Side-chain swaps in a minibinder designed against a FeoA-like domain

The target was a ferrous iron transporter FeoA-like domain-containing protein.

Target sequence: MLSRSSDAVPLPLTDPSRPVVCVKVVAGHRLRQRLADLGIVPGTELNVVRPHAPGGPLVVEVRGSRLALGQGMAHGILVVPADTDGS

Starting binder sequence: SEEEILDILEEIEELGFPVLYPIYLIVYEARKNGGSEKDIARALIRFLREFLRENGENEEAARLIREIIRILEEELAQ

This is the structural model for those sequences.
Amino acid sequence: MLSRSSDAVPLPLTDPSRPVVCVKVVAGHRLRQRLADLGIVPGTELNVVRPHAPGGPLVVEVRGSRLALGQGMAHGILVVPADTDGS
Amino acid sequence: SEEEILDILEEIEELGFPVLYPIYLIVYEARKNGGSEKDIARALIRFLREFLRENGENEEAARLIREIIRILEEELAQ
Repeated sequence: MLSRSSDAVPLPLTDPSRPVVCVKVVAGHRLRQRLADLGIVPGTELNVVRPHAPGGPLVVEVRGSRLALGQGMAHGILVVPADTDGS
Repeated sequence: SEEEILDILEEIEELGFPVLYPIYLIVYEARKNGGSEKDIARALIRFLREFLRENGENEEAARLIREIIRILEEELAQ
């Protein structure tokens, strides 16, 4: 069970070498709806394809599709590392 | 009320004032350091007042920023 988002970080601050899972979207109604339309809701697995560059978009992969997330979109997505048990 | 503040911040961002990123960082750092919701509100008011001082020429943005400050000040008074 996730610990109240205390381990969650904004998506742009994560390590791009491994998948993460969205645990919370901190956004107003409009932005939250736009992210949901793109498939980004709590529980969604994301992979960072291109790390955040100053002033540039963050590129992520969601269900095989690549999305460019702007400054305001990406920082509202709180994530934790995907809890993958290899065995 | 959090959703209301974020909606207003998104409007300010659409006017060309990138406020979402610094706000998200302030909240993140405050919670990481064990800050209460009132600690967060105080930090946001401080940032927004300074932002207003530096960017007050845009009347629409200034009005929206003042509205957020008012909401936060009401929350502090409870």

All structures and binding outcomes described here were computed, and none was tested by experiment.

The first mutant carried Leu6→Gly in the binder's first helix, where the leucine lay against target Val26 and Ala27. Predicted binding was reduced relative to the starting design, and no reliable bound arrangement was obtained. Glycine has no side chain to cover these small nonpolar residues and tends to destabilize helices, so either effect may have contributed.

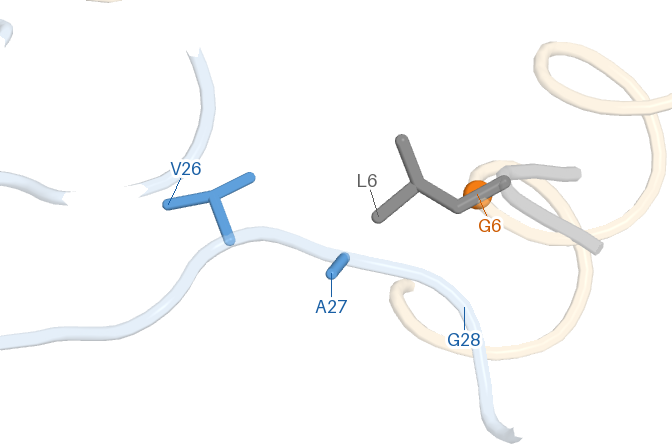
Leu6→Gly beside target Val26, Ala27 and Gly28, with the old side chain in gray, the new one in orange and target residues in blue. Throughout, dashed lines are the polar contacts of just the one model drawn; a bond that most other predictions lack is treated as absent in the text.

Glu3→Leu/Leu6→Asn/Asp7→Ser altered the same helix. Glu3 had touched target His29 and formed a salt bridge with target Arg32, Leu6 had covered target Val26 and Ala27, and Asp7 had met target Gly28 while hydrogen bonding to the His29 backbone. Predicted affinity fell sharply, and the binder could not be placed with confidence. Removing acidic partners and making a nonpolar contact polar were both plausible causes.

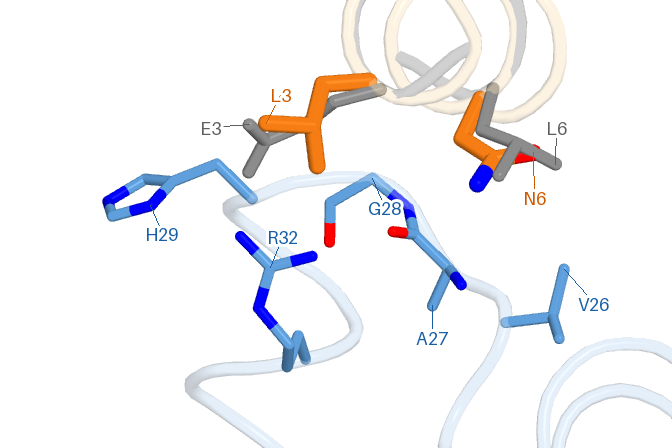
Glu3→Leu and Leu6→Asn, laid onto the earlier design's pose, near target Val26, Ala27, Gly28, His29 and Arg32.

Leu25→Met/Ala30→Met/Arg31→Lys changed second-helix residues that had no consistent contact with the target. Predicted binding was greatly improved, and this mutant became the best design so far. Met25 reached target Leu13 and His75, while Met30 and Lys31 made no lasting contact and binder Tyr21 lost touch with target Gln71. The long, flexible methionine at 25 probably filled space that branched leucine could not, although the swaps were not tested separately.

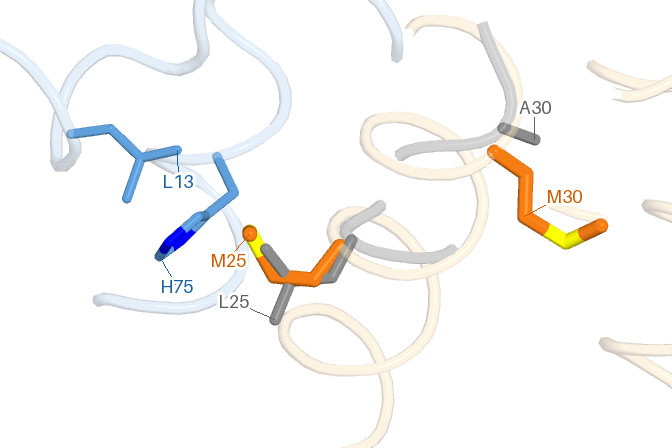
Leu25→Met and Ala30→Met, shown with target Leu13 and His75.

Glu3→Asp/Lys32→Ala/Glu75→Met was built on that design. Glu3 had rested on target Gly28 and His29 and paired with Arg32, whereas the binder's Lys32 and Glu75 had no steady partners on the target. Predicted affinity fell. Asp3 kept the salt bridge but lost the neighboring contacts, though this mutant alone could not show whether that or the other swaps mattered.

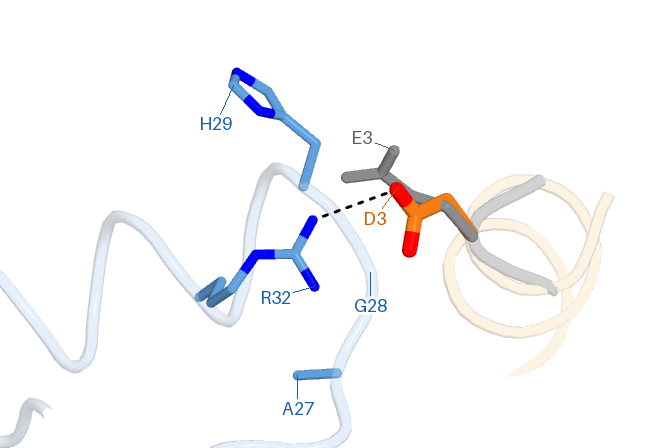
Glu3→Asp near target Ala27, Gly28, His29 and Arg32.

Glu10→Asp/Tyr24→Phe trimmed a side chain on each of the first two helices. Glu10 had hydrogen bonded to the backbone of target Gly28 and touched Leu31. Tyr24 had hydrogen bonded to the backbone of target Val26 and sat against Val26, His75 and Gly76. A large reduction in predicted binding followed. Asp10 only grazed target Gly28, Arg30 and Leu31, Phe24 kept the packing without the hydrogen bond, and binder Met25 lost target His75. Aspartate was probably too short and phenylalanine lacked a polar group, but their shares of the loss were unresolved.

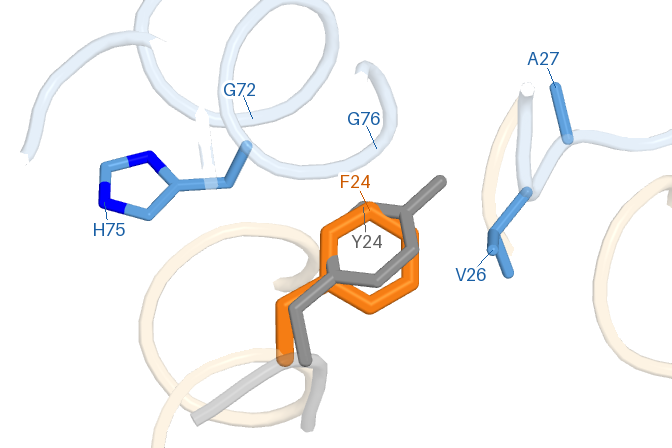
Tyr24→Phe among target Val26, Ala27, Gly72, His75 and Gly76.

In Leu6→Val/Glu13→Leu/Tyr28→Leu, the replaced Leu6 had contacted target Val26 and Ala27, Glu13 had brushed target Gly72, and Tyr28 had lain across target Val9, Pro10 and Leu13. Predicted binding was much reduced, with no dependable model of the complex. Smaller side chains at 6 and 28 may have left both nonpolar patches poorly covered.

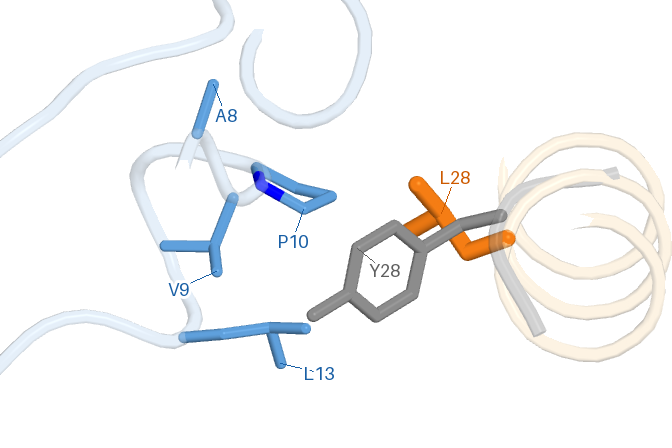
Tyr28→Leu, laid onto the earlier design's pose, beside target Ala8, Val9, Pro10 and Leu13.

Tyr24→Leu, made alone, replaced the ring that touched target Val26, His75 and Gly76 and hydrogen bonded to the Val26 backbone. Predicted affinity fell steeply. Leu24 retained only the contact with target His75, suggesting that a branched aliphatic group could not span this site as a flat ring did.

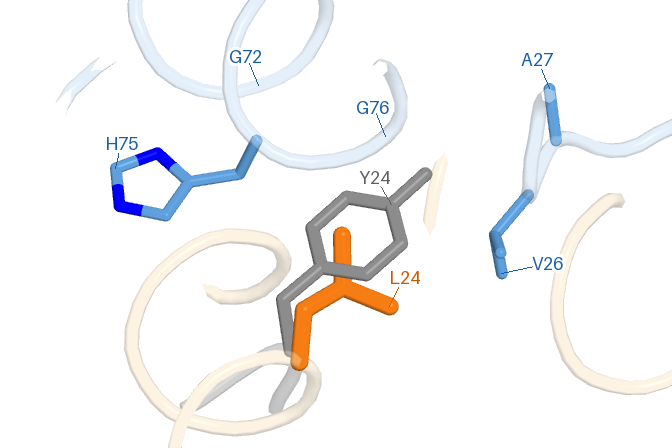
Tyr24→Leu with target Val26, Ala27, Gly72, His75 and Gly76.

Tyr24→His replaced the same tyrosine, with its backbone hydrogen bond and its packing on target Val26, His75 and Gly76. Predicted binding was improved, and the swap was carried forward in the best design so far. His24 touched all the same residues without the hydrogen bond, which was therefore dispensable in the model. A compact polar ring may have fitted more easily, but the contacts did not explain the gain.

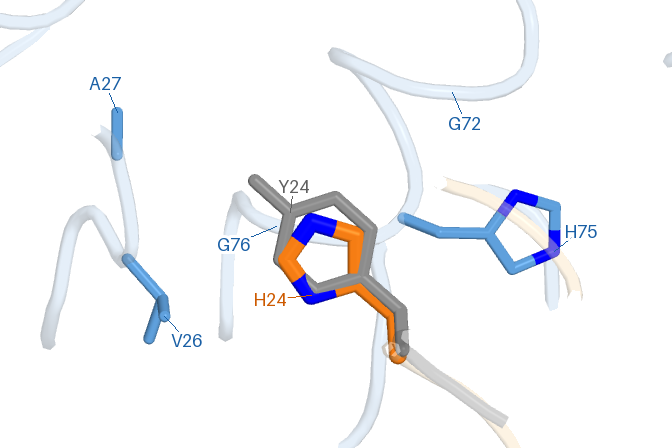
Tyr24→His amid target Val26, Ala27, Gly72, His75 and Gly76.

The next mutant was Glu3→Ala/Glu10→Lys/Tyr21→Lys. Glu3 had engaged target Gly28, the His29 backbone and Arg32, Glu10 had engaged the target Gly28 backbone and Leu31, and in this design Tyr21 had touched target Gln71 and His75. Predicted affinity dropped far below that of the best design so far, and the binding mode became uncertain. Losing acids and adding lysines probably suited the target poorly, given its positively charged Arg30 and Arg32.

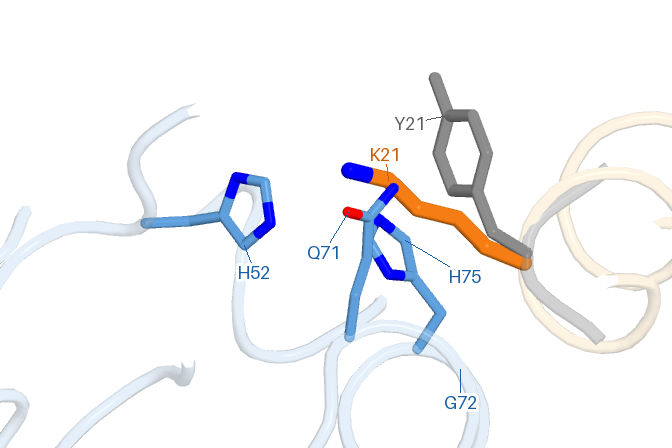
Tyr21→Lys, laid onto the earlier design's pose, near target His52, Gln71, Gly72 and His75.

Leu6→Tyr/Tyr21→Ala enlarged the residue facing target Val26 and Ala27 and shrank the one facing target Gln71 and His75. Predicted affinity rose, making this the best design so far, with both swaps retained. Tyr6 kept the leucine's partners, and Ala21 touched only target His75. The broader ring at 6 may have covered its patch better, or less bulk at 21 may have eased the fit.

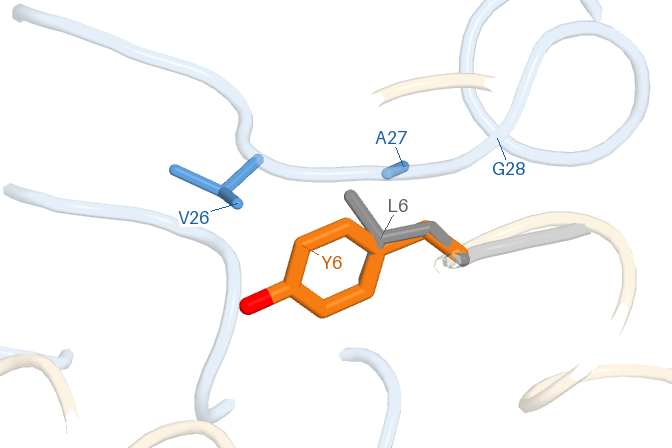
Leu6→Tyr beside target Val26, Ala27 and Gly28.

Glu3→Asp was then made alone, shortening the side chain that lay on target Gly28 and His29 and paired with Arg32. Predicted binding was essentially unchanged, and Glu3 was kept. Asp3 preserved only the salt bridge, so charge appeared to matter more than length. The earlier loss with Asp3 may thus have come from the accompanying swaps, although the background differed.

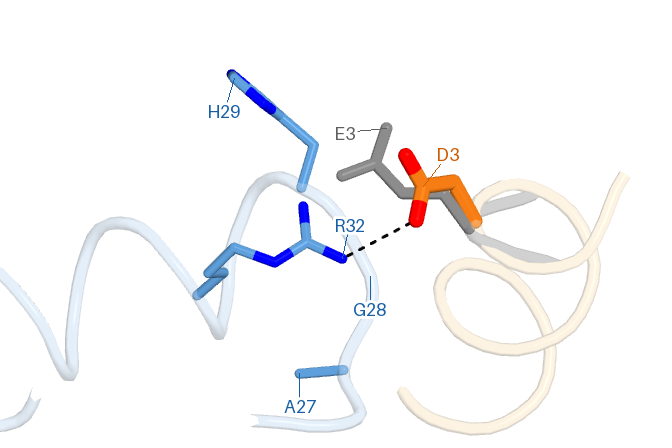
Glu3→Asp alongside target Ala27, Gly28, His29 and Arg32.

Glu2→Lys/Glu14→Asp/Ala21→Ile affected a faint contact between Glu2 and target Val26, a salt bridge between Glu14 and target Arg30, and the contact of Ala21 with target His75. Predicted affinity stayed about level, and the swaps were not adopted. Lys2 and Asp14 had no steady partners, while Ile21 reached target Gln71 as well as His75. Either these changes were all minor, or added packing offset the lost salt bridge.

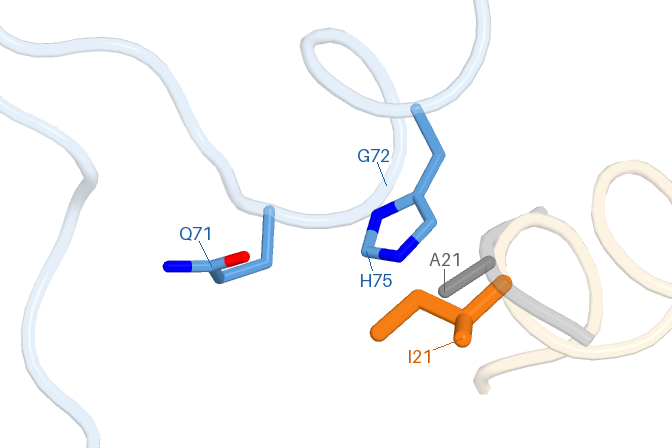
Ala21→Ile near target Gln71, Gly72 and His75.

Tyr28→Phe removed the hydroxyl from the ring lying over target Val9, Pro10 and Leu13. This left predicted binding about the same, and tyrosine stayed. Phe28 made the same contacts, consistent with a nonpolar patch that used the ring and had little need of the hydroxyl.

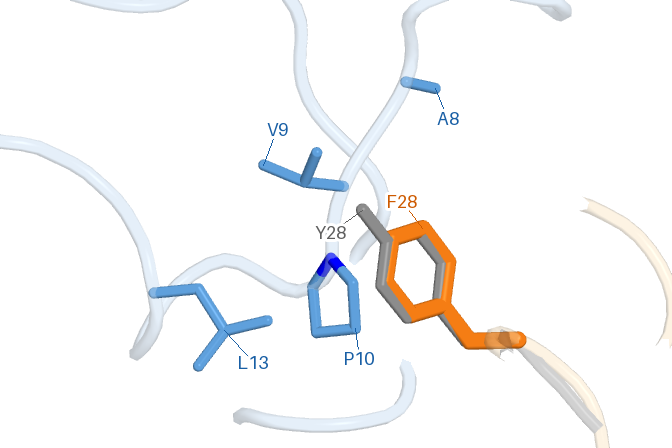
Tyr28→Phe with target Ala8, Val9, Pro10 and Leu13.

Leu20→His changed a second-helix residue that rested on target Gly72. Predicted binding was severely reduced. His20 still touched that glycine, so the contacts alone gave no explanation. Glycine lets a partner approach the backbone closely, and a rigid, polar ring may have been harder to bury there than leucine.

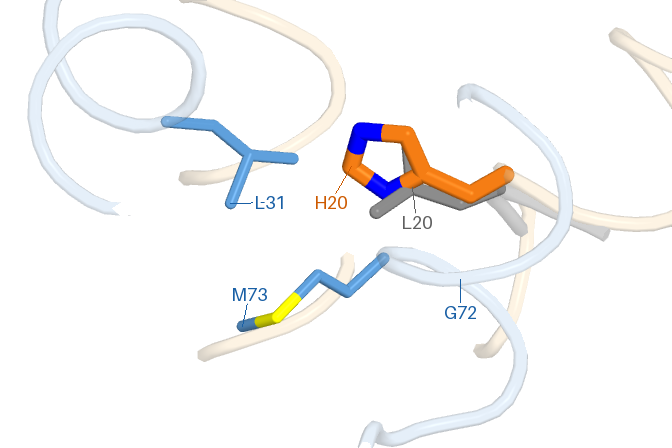
Leu20→His near target Leu31, Gly72 and Met73.

Ile23→Val shortened a second-helix side chain with no regular target contact. No appreciable change in predicted affinity resulted, and Ile23 was retained. Val23 also stayed clear of the target, and the binder apparently tolerated the loss of a methylene group.

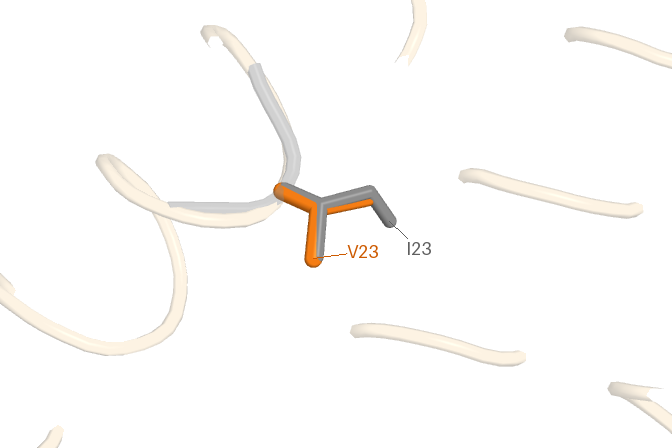
Ile23→Val, with no target residue close enough to be drawn.

His24→Tyr returned the original residue to the position touching target Val26, His75 and Gly76. Predicted affinity fell. Tyr24 kept those contacts and regained the hydrogen bond to the Val26 backbone, but binder Glu14 lost its salt bridge with target Arg30. The larger ring may have shifted the binder slightly. Histidine had now outperformed tyrosine in two backgrounds.

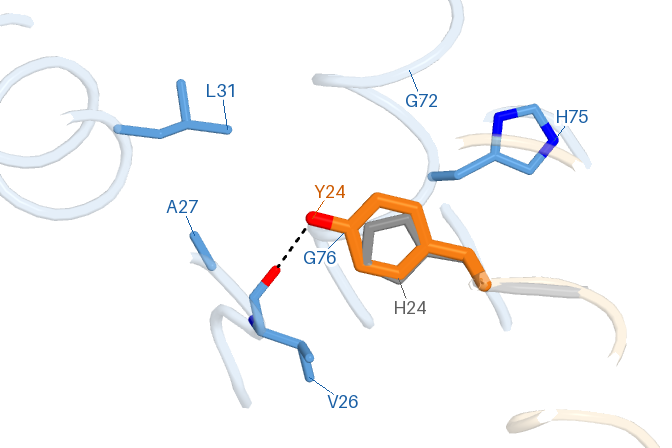
His24→Tyr among target Val26, Ala27, Leu31, Gly72, His75 and Gly76.

Glu14→Gln/Met25→His replaced the acid paired with target Arg30 and the methionine lying against target Leu13 and His75. Predicted binding was reduced. Gln14 had no stable contact, and His25 only skimmed target Leu13. Because an earlier mutant had lost the same salt bridge without a net penalty, the missing methionine packing was the likelier cause, though this was not isolated.

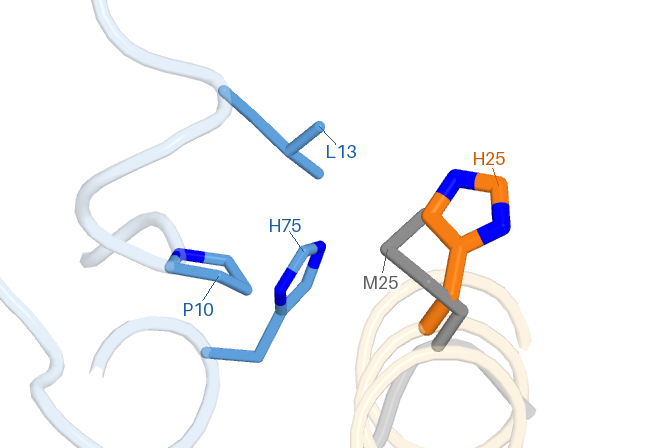
Met25→His with target Pro10, Leu13 and His75.

Glu10→Tyr/Ala21→Tyr/His24→Thr altered the Glu10 contacts with the target Gly28 backbone and Leu31, the Ala21 contact with target His75, and the His24 contacts with target Val26, His75 and Gly76. Predicted affinity fell heavily, and no trustworthy pose emerged. Tyrosine at 21 had been compatible with earlier designs, so the loss of the acid at 10 or the ring at 24 was more probably responsible.

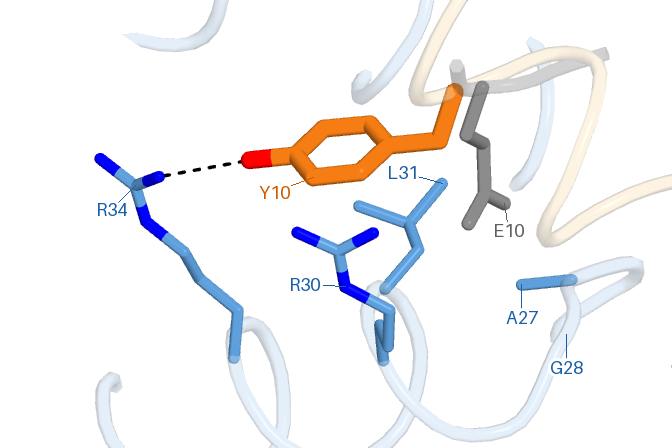
Glu10→Tyr near target Ala27, Gly28, Arg30, Leu31 and Arg34.

The best design overall differed from the start by Leu6→Tyr/Tyr21→Ala/Tyr24→His/Leu25→Met/Ala30→Met/Arg31→Lys. Its predicted binding was greatly improved, and its interface was modelled with confidence.

Final binder sequence: SEEEIYDILEEIEELGFPVLAPIHMIVYEMKKNGGSEKDIARALIRFLREFLRENGENEEAARLIREIIRILEEELAQ

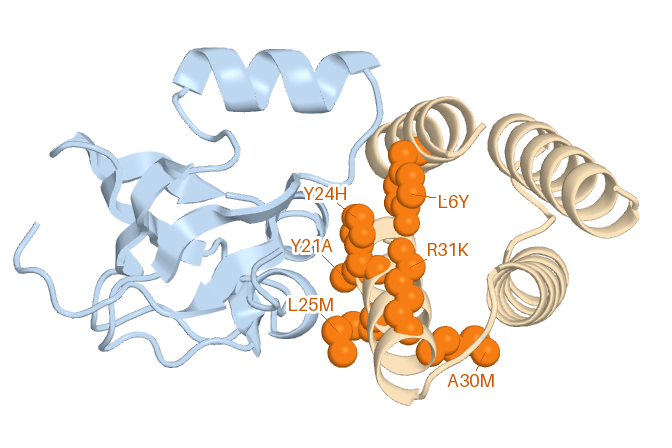
The whole final complex, with the target in pale blue, the binder in pale orange and side chains that differ from the start as orange spheres.

Taken together, the predictions favored an acidic first helix facing the target from Gly28 to Arg32. Binder Glu3 paired with target Arg32, and aspartate served about equally well. Binder Asp7 and Glu10 hydrogen bonded to the target backbone, and every mutant that replaced either fared much worse, though always with other swaps present. The bridge from binder Glu14 to target Arg30 seemed less important. Binder position 6 favored a large side chain, tyrosine or leucine, over target Val26 and Ala27.

On the binder's second helix, the predictions favored leucine at 20 against target Gly72, a ring at 24 (best of all histidine) against target Val26, His75 and Gly76, methionine at 25 against target Leu13 and His75, and tyrosine or phenylalanine at 28 over target Val9, Pro10 and Leu13. Position 21 accepted small or large uncharged residues. Binder Lys31 lay near the like-charged target Lys24, a possible repulsion that was not examined on its own. The clearest swaps to avoid were glycine at 6, histidine at 20 and leucine at 24, while the combined mutants also argued against stripping negative charge from positions 3, 7 and 10.